Client: The target is a CBM20 domain-containing protein from Thermus.

Target sequence: MLGLAACTPPVGTGDKVEVTFKVTNVPQDYTAVYLAGDFTSWNTSPIKMSPVPGETGSFQTKVTLDTGMRIHYKYVGSTDGNFNWAGAESFDRGINRSSLITDEGNGKATIVNEWNKQGRANKTPFTVNAIRLEATPPQGFTGTVHVAGVMNGWNHEAMTQVGGKWVKEITLDQPVEVLPDAAIQVNRVDYSPWLEYKYTAGSWDDVEDPTPPTGQGDGNRIAYAYKVENEVLIMEDTIKGFK

Starting minibinder: MSNIDRILDALYEYYDEYGYDSTEGDEFYDHVEDIAEELGIPEDVLEDDAVFNTIQGERQEYVYANR

This is the structural model for those sequences.
Amino acid sequence: MLGLAACTPPVGTGDKVEVTFKVTNVPQDYTAVYLAGDFTSWNTSPIKMSPVPGETGSFQTKVTLDTGMRIHYKYVGSTDGNFNWAGAESFDRGINRSSLITDEGNGKATIVNEWNKQGRANKTPFTVNAIRLEATPPQGFTGTVHVAGVMNGWNHEAMTQVGGKWVKEITLDQPVEVLPDAAIQVNRVDYSPWLEYKYTAGSWDDVEDPTPPTGQGDGNRIAYAYKVENEVLIMEDTIKGFK
Amino acid sequence: MSNIDRILDALYEYYDEYGYDSTEGDEFYDHVEDIAEELGIPEDVLEDDAVFNTIQGERQEYVYANR
Repeated sequence: MLGLAACTPPVGTGDKVEVTFKVTNVPQDYTAVYLAGDFTSWNTSPIKMSPVPGETGSFQTKVTLDTGMRIHYKYVGSTDGNFNWAGAESFDRGINRSSLITDEGNGKATIVNEWNKQGRANKTPFTVNAIRLEATPPQGFTGTVHVAGVMNGWNHEAMTQVGGKWVKEITLDQPVEVLPDAAIQVNRVDYSPWLEYKYTAGSWDDVEDPTPPTGQGDGNRIAYAYKVENEVLIMEDTIKGFK
Repeated sequence: MSNIDRILDALYEYYDEYGYDSTEGDEFYDHVEDIAEELGIPEDVLEDDAVFNTIQGERQEYVYANR
């Protein structure tokens, strides 16, 4: 199925969703708009969007993405039709937009954004003292969910089962401020400052599969400030399966 | 060499020595400002959204292409 039929109708509740991206209120001096994100390898293969007939300043495109994929993306305007980051919608702290891709009906979903009005400059940071991972296991799974990541040196750590979910709480050495929807920055030991992690059933032979829904190829899961309660950042993850 | 190129070169040199930092958010923003200050680049250069957008975008591709 993957990559075989760009115009094939989506199959109901399958692994794929046809997402319509629509951006509105684009400054009128931009004659073109591109969609760039982790699913386009940013500026490697950005997608030129089509003007919406009868709606000045609106552009749209359709992209087929995996169910459960968390995407990060940005709209990029152009005055000459060529992609150039200079025309990207601006946010003070360079934070990308994000969305969790789900089937909103019949294998389809819609993302509508206003140009530049979704910016992080209008958001109050969260203070985070802890990160709580809550993983829903695959249907029918009877083993123990483990998590490996930056916080435990990539060792397989058995999680605690609570109310049908598997839980791991990570206490931070000091409070961290993070904007809503941004990746929390808790570590500088490896290639990135993020909390990166992956679920397993106790070994790398039993690692979560399909690949984590980050949109970055074989990338790890990354903790994002999508939900913060009482200074606890909560990741509500779904594990689709184990190898 | 443009101010953007000078900042990018400094970021890439840092990454070669210490590893990557965030492609977005407060730590990225603060790092770019610190580099600009060290290079003697005027503060108002970074107030131009086009400058920040370009630095973030070029760097983001670099980081993710080399992970």

Consultant: Every structure and binding outcome here is a computational prediction, not a measurement.

Client: Binder E58 rests on target W85, and binder E61 touches target N43 and hydrogen-bonds to T44. Is binding enhanced by E58->K + E61->L?

Consultant: No, it is predicted to be diminished, so the starting design remains the template, our best so far. No reliable bound arrangement emerges. Leucine's side chain cannot hydrogen-bond, which may matter, though the charge reversal could too.

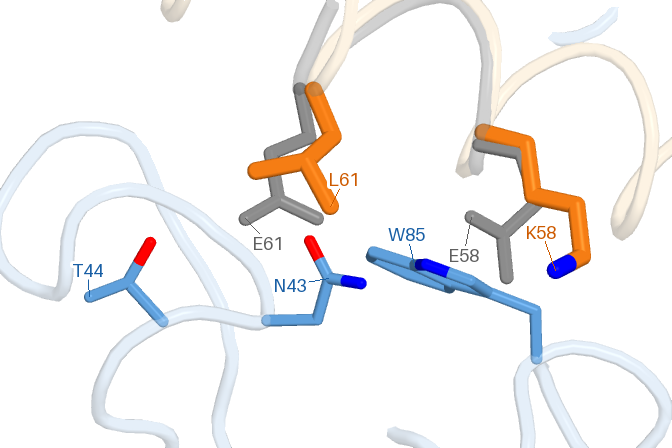
E58->K + E61->L near target N43, T44 and W85, with old side chains gray, new ones orange and target residues blue. Each close-up shows one of several predicted models, with close polar atoms joined by dashes; the text goes by what most predictions agree on, which may be fewer bonds.

Client: R59 has no lasting target contact, while Q60 lies against target W42 and hydrogen-bonds to N96. Any benefit from R59->F + Q60->E?

Consultant: Yes, a predicted benefit, and this becomes the template. E60 keeps those contacts and F59 makes no steady ones. The binder shifts, bringing its Y64 against target S41 and the D38 backbone. Neither change can take sole credit.

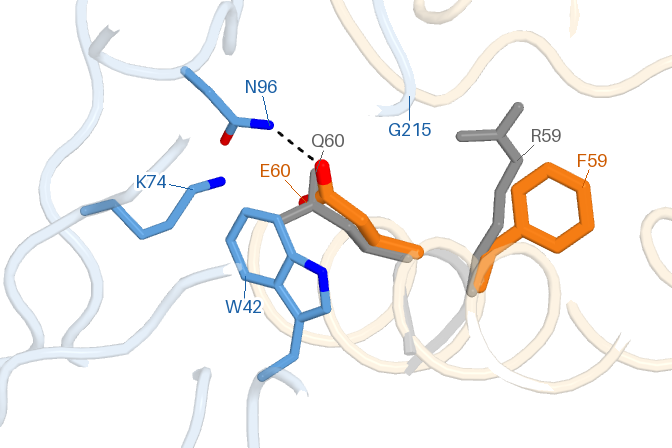
R59->F + Q60->E with target W42, K74 and N96.

Client: Y20 now grazes target D218, and E61 hydrogen-bonds to target N43 and T44. Does Y20->F + E61->Q gain or lose affinity?

Consultant: It gains a great deal of predicted affinity and becomes the template. F20 settles on target Y191, Q61 bonds to target T44 and the N43 backbone, and binder E60 forms a salt bridge with target K74. Aromatic packing and a neutral amide that both donates and accepts hydrogen bonds may each help.

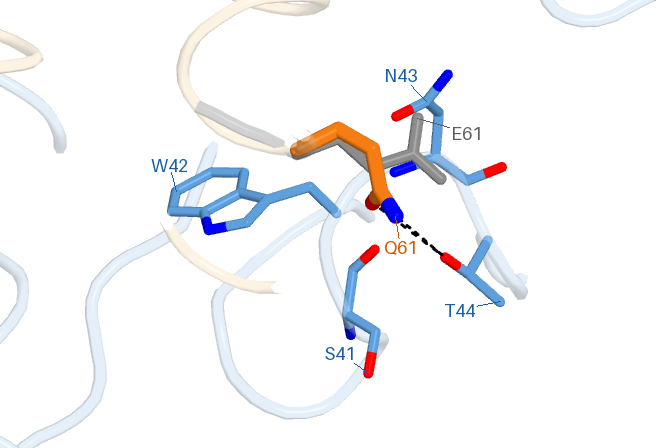
E61->Q beside target S41, W42, N43 and T44.

Client: Y18 rests on target Y191, T23's backbone bonds to target Q216, D49 bonds to target S90, and E60 contacts target W42, K74 and N96. Would Y18->R + T23->E + D49->L + E60->D outcompete the template?

Consultant: No, it would plausibly lose by a wide margin. The models find no convincing placement. Losing an aromatic ring, removing a hydrogen-bonding group and shortening residue 60 could all contribute.

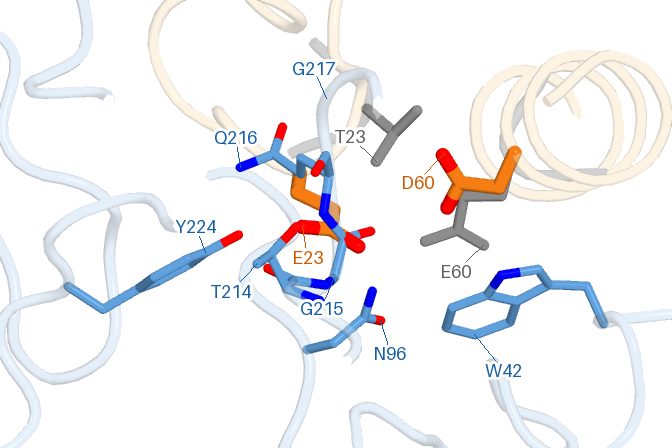
E60->D + T23->E with target W42, N96 and Q216.

Client: E24 touches target I95 and Q216 and bonds to N96, while F52 brushes target G94. E60 and Q61 hold the contacts just described. Gain, loss or no change from E24->P + F52->Q + E60->D + Q61->E?

Consultant: A large predicted loss, with no dependable binding geometry. Proline cannot reproduce E24's side-chain bonds and restricts the loop. Aspartate may also be too short at 60, but it is never tried alone.

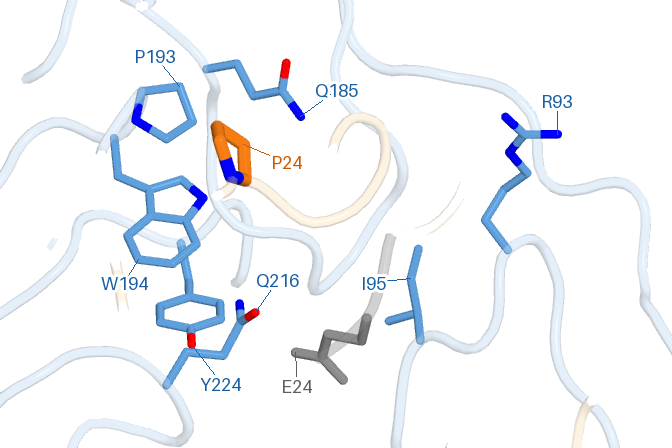
E24->P near target R93, I95 and Q216.

Client: Y29 leans on target R93, A50 on target A86, and Y64 on target D38, S41 and W42. E60 still pairs with target K74. Would Y29->L + A50->K + E60->V + Y64->H be a gain or a loss?

Consultant: A large loss in the predictions. The replacements keep their packing partners, but V60 cannot bond to target K74 or N96, and H64 lacks tyrosine's bond to the target D38 backbone. Packing alone seems insufficient.

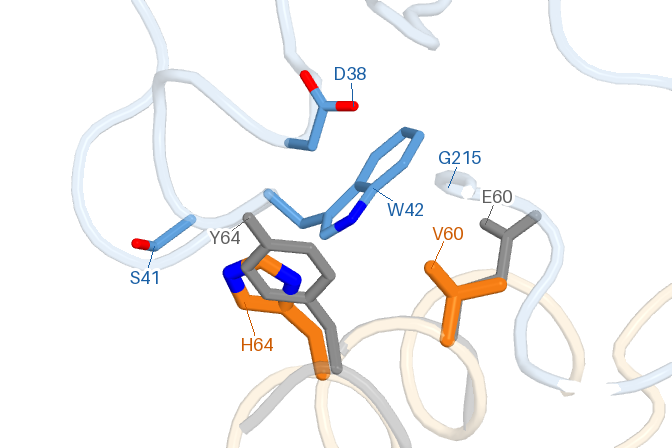
Y64->H + E60->V with target D38, S41 and W42.

Client: T23 bonds through its backbone to target Q216, and E60 has that salt bridge. Is binding enhanced by T23->V + E60->Q?

Consultant: No, predicted binding is essentially unaltered, and the template stays. V23 loses steady contact, while Q60 retains target W42 and N96. The salt bridge looks dispensable, unless a new backbone bond from binder G57 to target W85 compensates.

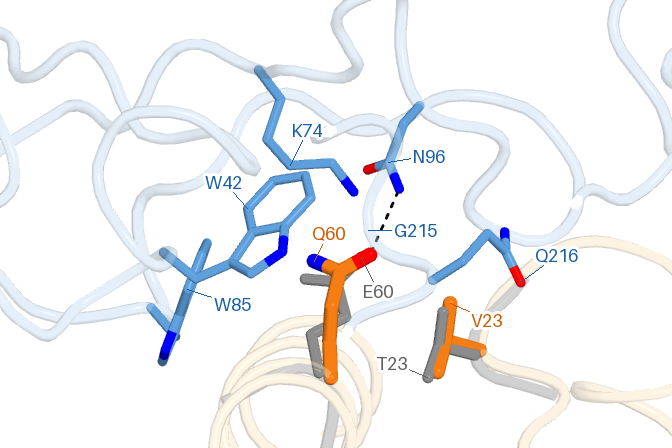
E60->Q + T23->V with target W42, K74, N96 and Q216.

Client: D21 lies against target G217, and Y64 against target D38, S41 and W42. Any benefit from D21->F + Y64->M?

Consultant: None. It's a serious predicted liability. The binder moves, F21 only skims target D218, and M64 keeps target S41 and W42 but loses D38. Methionine offers neither tyrosine's ring nor its hydroxyl, which may be part of the cost.

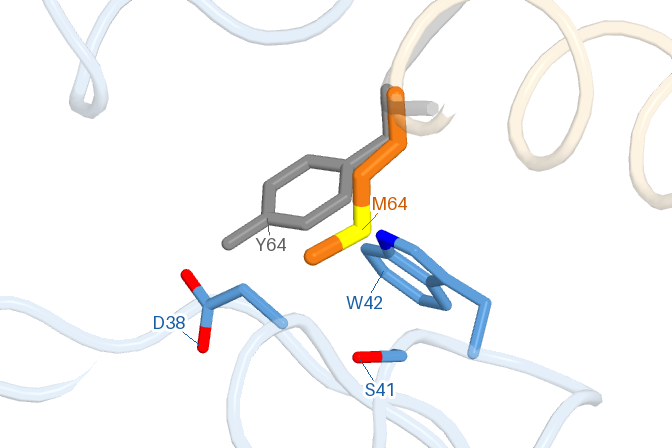
Y64->M beside target D38, S41 and W42.

Client: D5, D9 and Y15, in the first helix, have no persistent target contacts, while E60 touches target W42, K74 and N96. Does D5->E + D9->E + Y15->K + E60->Q gain or lose affinity?

Consultant: It gains predicted affinity and is the new template. Q60 keeps target W42 and N96 without the salt bridge, and the others stay off the interface. Contacts don't explain the gain, though glutamate's greater helix propensity than aspartate might stabilize the binder.

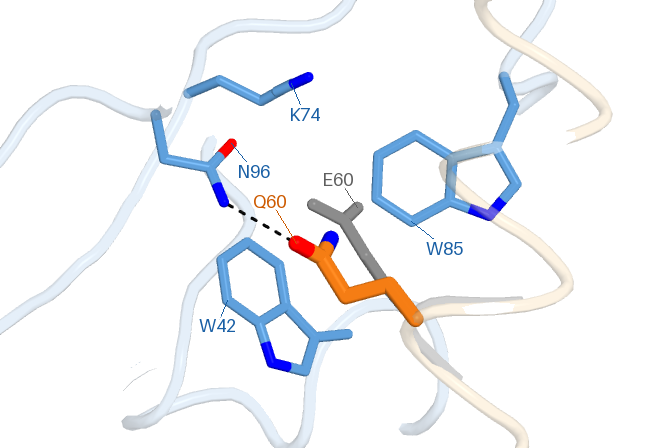
E60->Q with target W42, K74 and N96.

Client: F52 brushes target G94, and R67 rests on target D218. Would F52->L + R67->F outcompete the template?

Consultant: No, it would plausibly lose. In the model, L52 has no steady contact and F67 only grazes target G217 and D218. An acidic neighbor probably suits arginine better than phenylalanine.

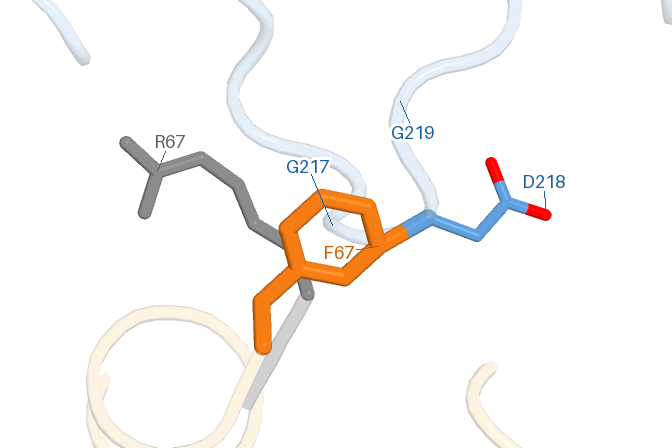
R67->F near target G217, D218 and G219.

Client: Y18 rests on target Y191, and S22 touches target W194 and bonds to Q216. Q60 bonds to target N96, and Q61 to target N43 and T44. Gain, loss or no change from Y18->L + S22->R + Q60->M + Q61->E?

Consultant: A predicted loss. L18 leaves target Y191, and the hydrogen bonds to target Q216, N96 and the N43 backbone disappear. M60 adds packing on target W85, apparently too little to compensate.

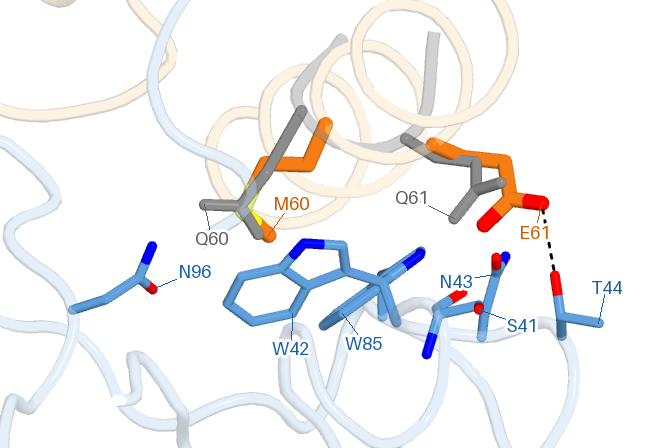
Q61->E + Q60->M with target W42, N43, T44, W85 and N96.

Client: Y14 lies against target Y191, and D49 hydrogen-bonds to target S90. Would Y14->K + D49->S be a gain or a loss?

Consultant: A loss, as computed. K14 trades packing on target Y191 for a hydrogen bond, and S49 hardly reaches target S90. The ring and aspartate's longer reach may both matter.

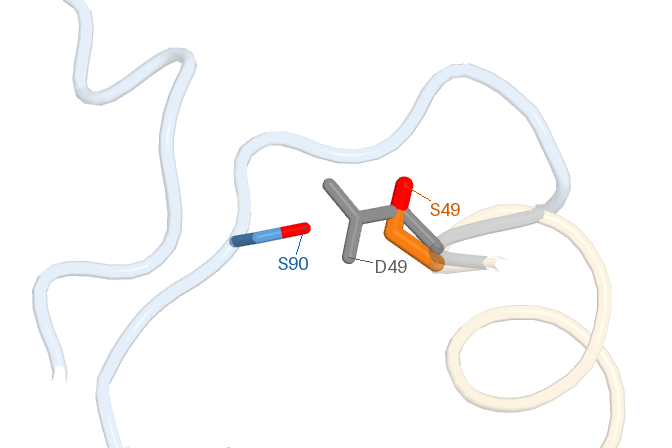
D49->S beside target S90.

Client: T54 skims target N84, W85 and A86, while Y64 covers target S41 and W42. Is binding enhanced by T54->H + Y64->R?

Consultant: No, it is predicted to be greatly diminished, with no trustworthy placement. Every variant replacing Y64 fares much worse, suggesting tyrosine suits this tryptophan-containing patch, although each carries other changes.

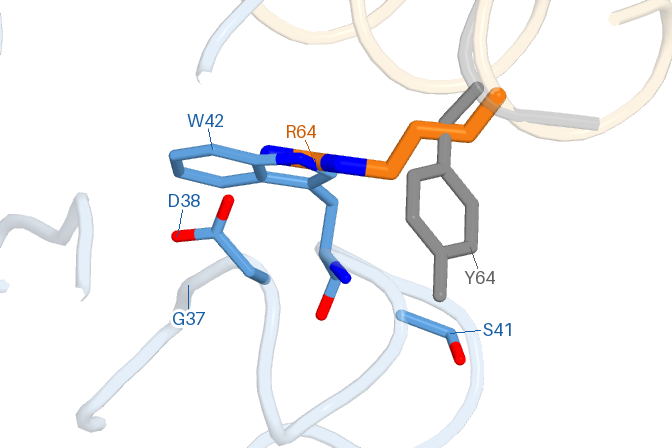
Y64->R near target D38, S41 and W42.

Client: N53 hydrogen-bonds to target S90 and the A88 backbone, and Q61 to target T44 and the N43 backbone. Any benefit from N53->Y + Q61->A?

Consultant: None. It's a major liability in the models. Y53 still bonds to target S90 but loses the A88 backbone bond, and binder D49 loses its own bond to that serine. A61 is too short to keep glutamine's bonds. Amides probably fit both sites better.

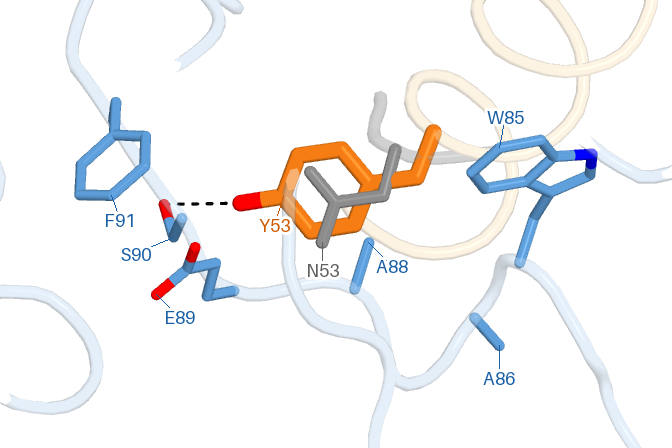
N53->Y with target A88, S90 and F91.

Client: H31 lightly touches target Y191, and D49 bonds to target S90. Does H31->Y + D49->L gain or lose affinity?

Consultant: It loses much of its predicted affinity. Y31 finds no steady partner, and L49 only brushes target S90. As with serine at 49, the missing hydrogen bond is a likely contributor.

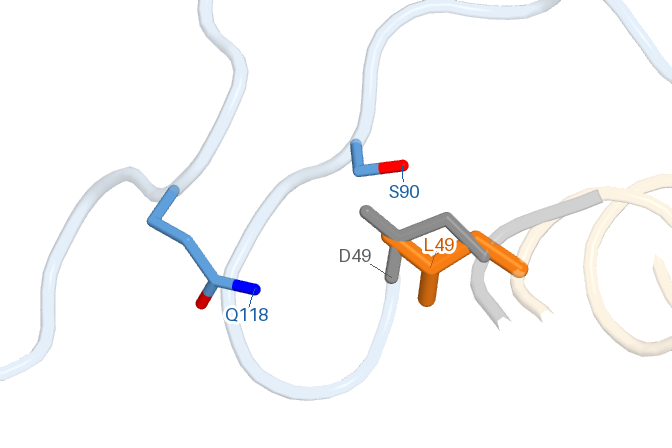
D49->L near target S90 and Q118.

Client: D21 shares a backbone hydrogen bond with target G217 but sits near the like-charged D218. E27 rests on target P193. Would D21->I + E27->Y outcompete the template?

Consultant: No, the predictions suggest it would lose. I21 removes the repulsion but also loses the backbone bond, and Y27 leaves target P193, just grazing N220. Seating this loop may matter more than relieving the charge.

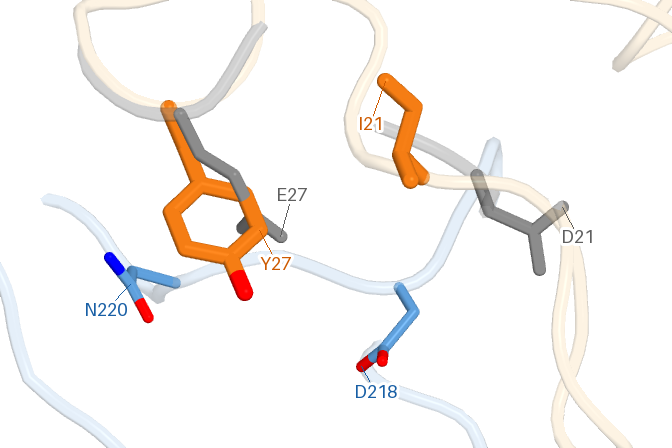
D21->I + E27->Y with target D218 and N220.

Client: Q56 hydrogen-bonds to target K74 and the G94 backbone, and E58 rests on target W85. Gain, loss or no change from Q56->F + E58->Y?

Consultant: A large predicted loss. F56 touches target K74, F91, G94 and N96, and Y58 touches target N43 and W85. Yet Q56's hydrogen bonds vanish, as do those from binder E24 to target N96 and binder D49 to target S90. The added bulk probably disrupts this polar network.

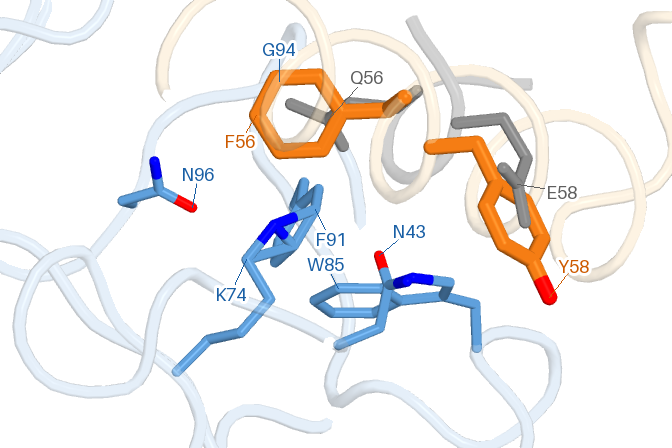
Q56->F + E58->Y with target K74, W85, G94 and N96.

Client: T23 touches target Q216 and bonds to it through its backbone, while V63 skims target G217. Would T23->R + V63->T be a gain or a loss?

Consultant: A predicted loss. R23 keeps target Q216 and adds bonds to the T214 and G215 backbones, while T63 has no lasting contact. These contacts don't readily explain the decline.

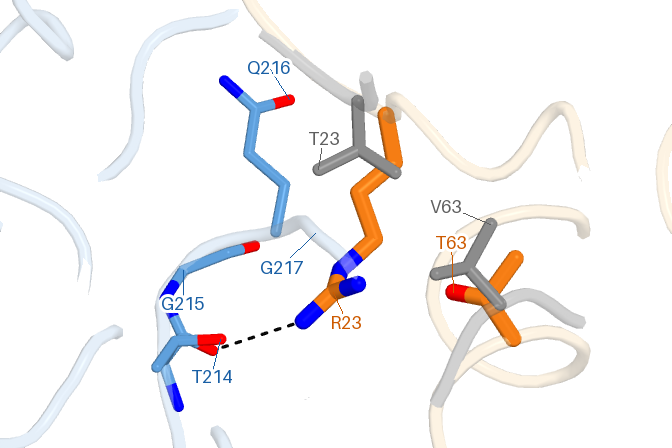
T23->R + V63->T with target T214, G215, Q216 and G217.

Client: Which design is best overall?

Consultant: The last template, predicted to bind far better than the start, with a confidently modelled interface. It carries D5->E + D9->E + Y15->K + Y20->F + R59->F + E61->Q, and position 60 is back to glutamine.

Final sequence: MSNIERILEALYEYKDEYGFDSTEGDEFYDHVEDIAEELGIPEDVLEDDAVFNTIQGEFQQYVYANR

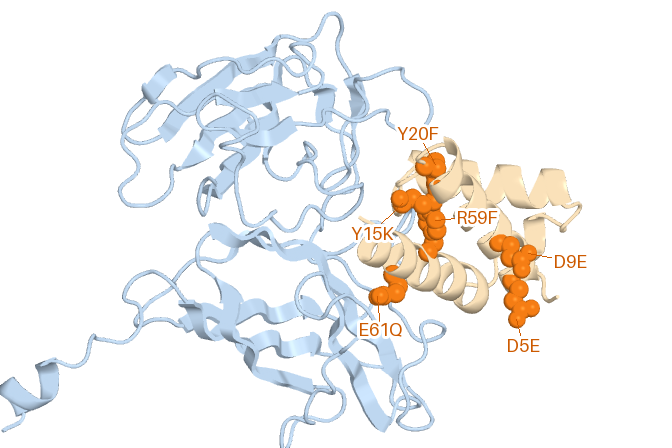
The final complex, with the target pale blue, the binder pale orange and side chains differing from the start as orange spheres.

Client: What does this target want from a binder?

Consultant: The predictions favor aromatic packing around a polar network, though grouped changes leave individual contributions uncertain. Binder Y14, Y18 and F20 gather on target Y191, and binder Y64 covers target S41 and W42. The binder loop from D21 to G25 bonds to target G217, Q216, N96 and R93, and binder D26 pairs with that arginine.

Along the binder's last helix, the models favor aspartate at 49 for target S90, asparagine at 53 for target A88 and S90, and glutamine at 56 for target K74 and G94. They accept glutamine or glutamate at 60 for target W42 and N96, and lean toward glutamine at 61 for target N43 and T44.

They disfavor replacing those tyrosines, shortening the polar side chains, or swapping them for hydrophobic ones, even when the swap adds contacts.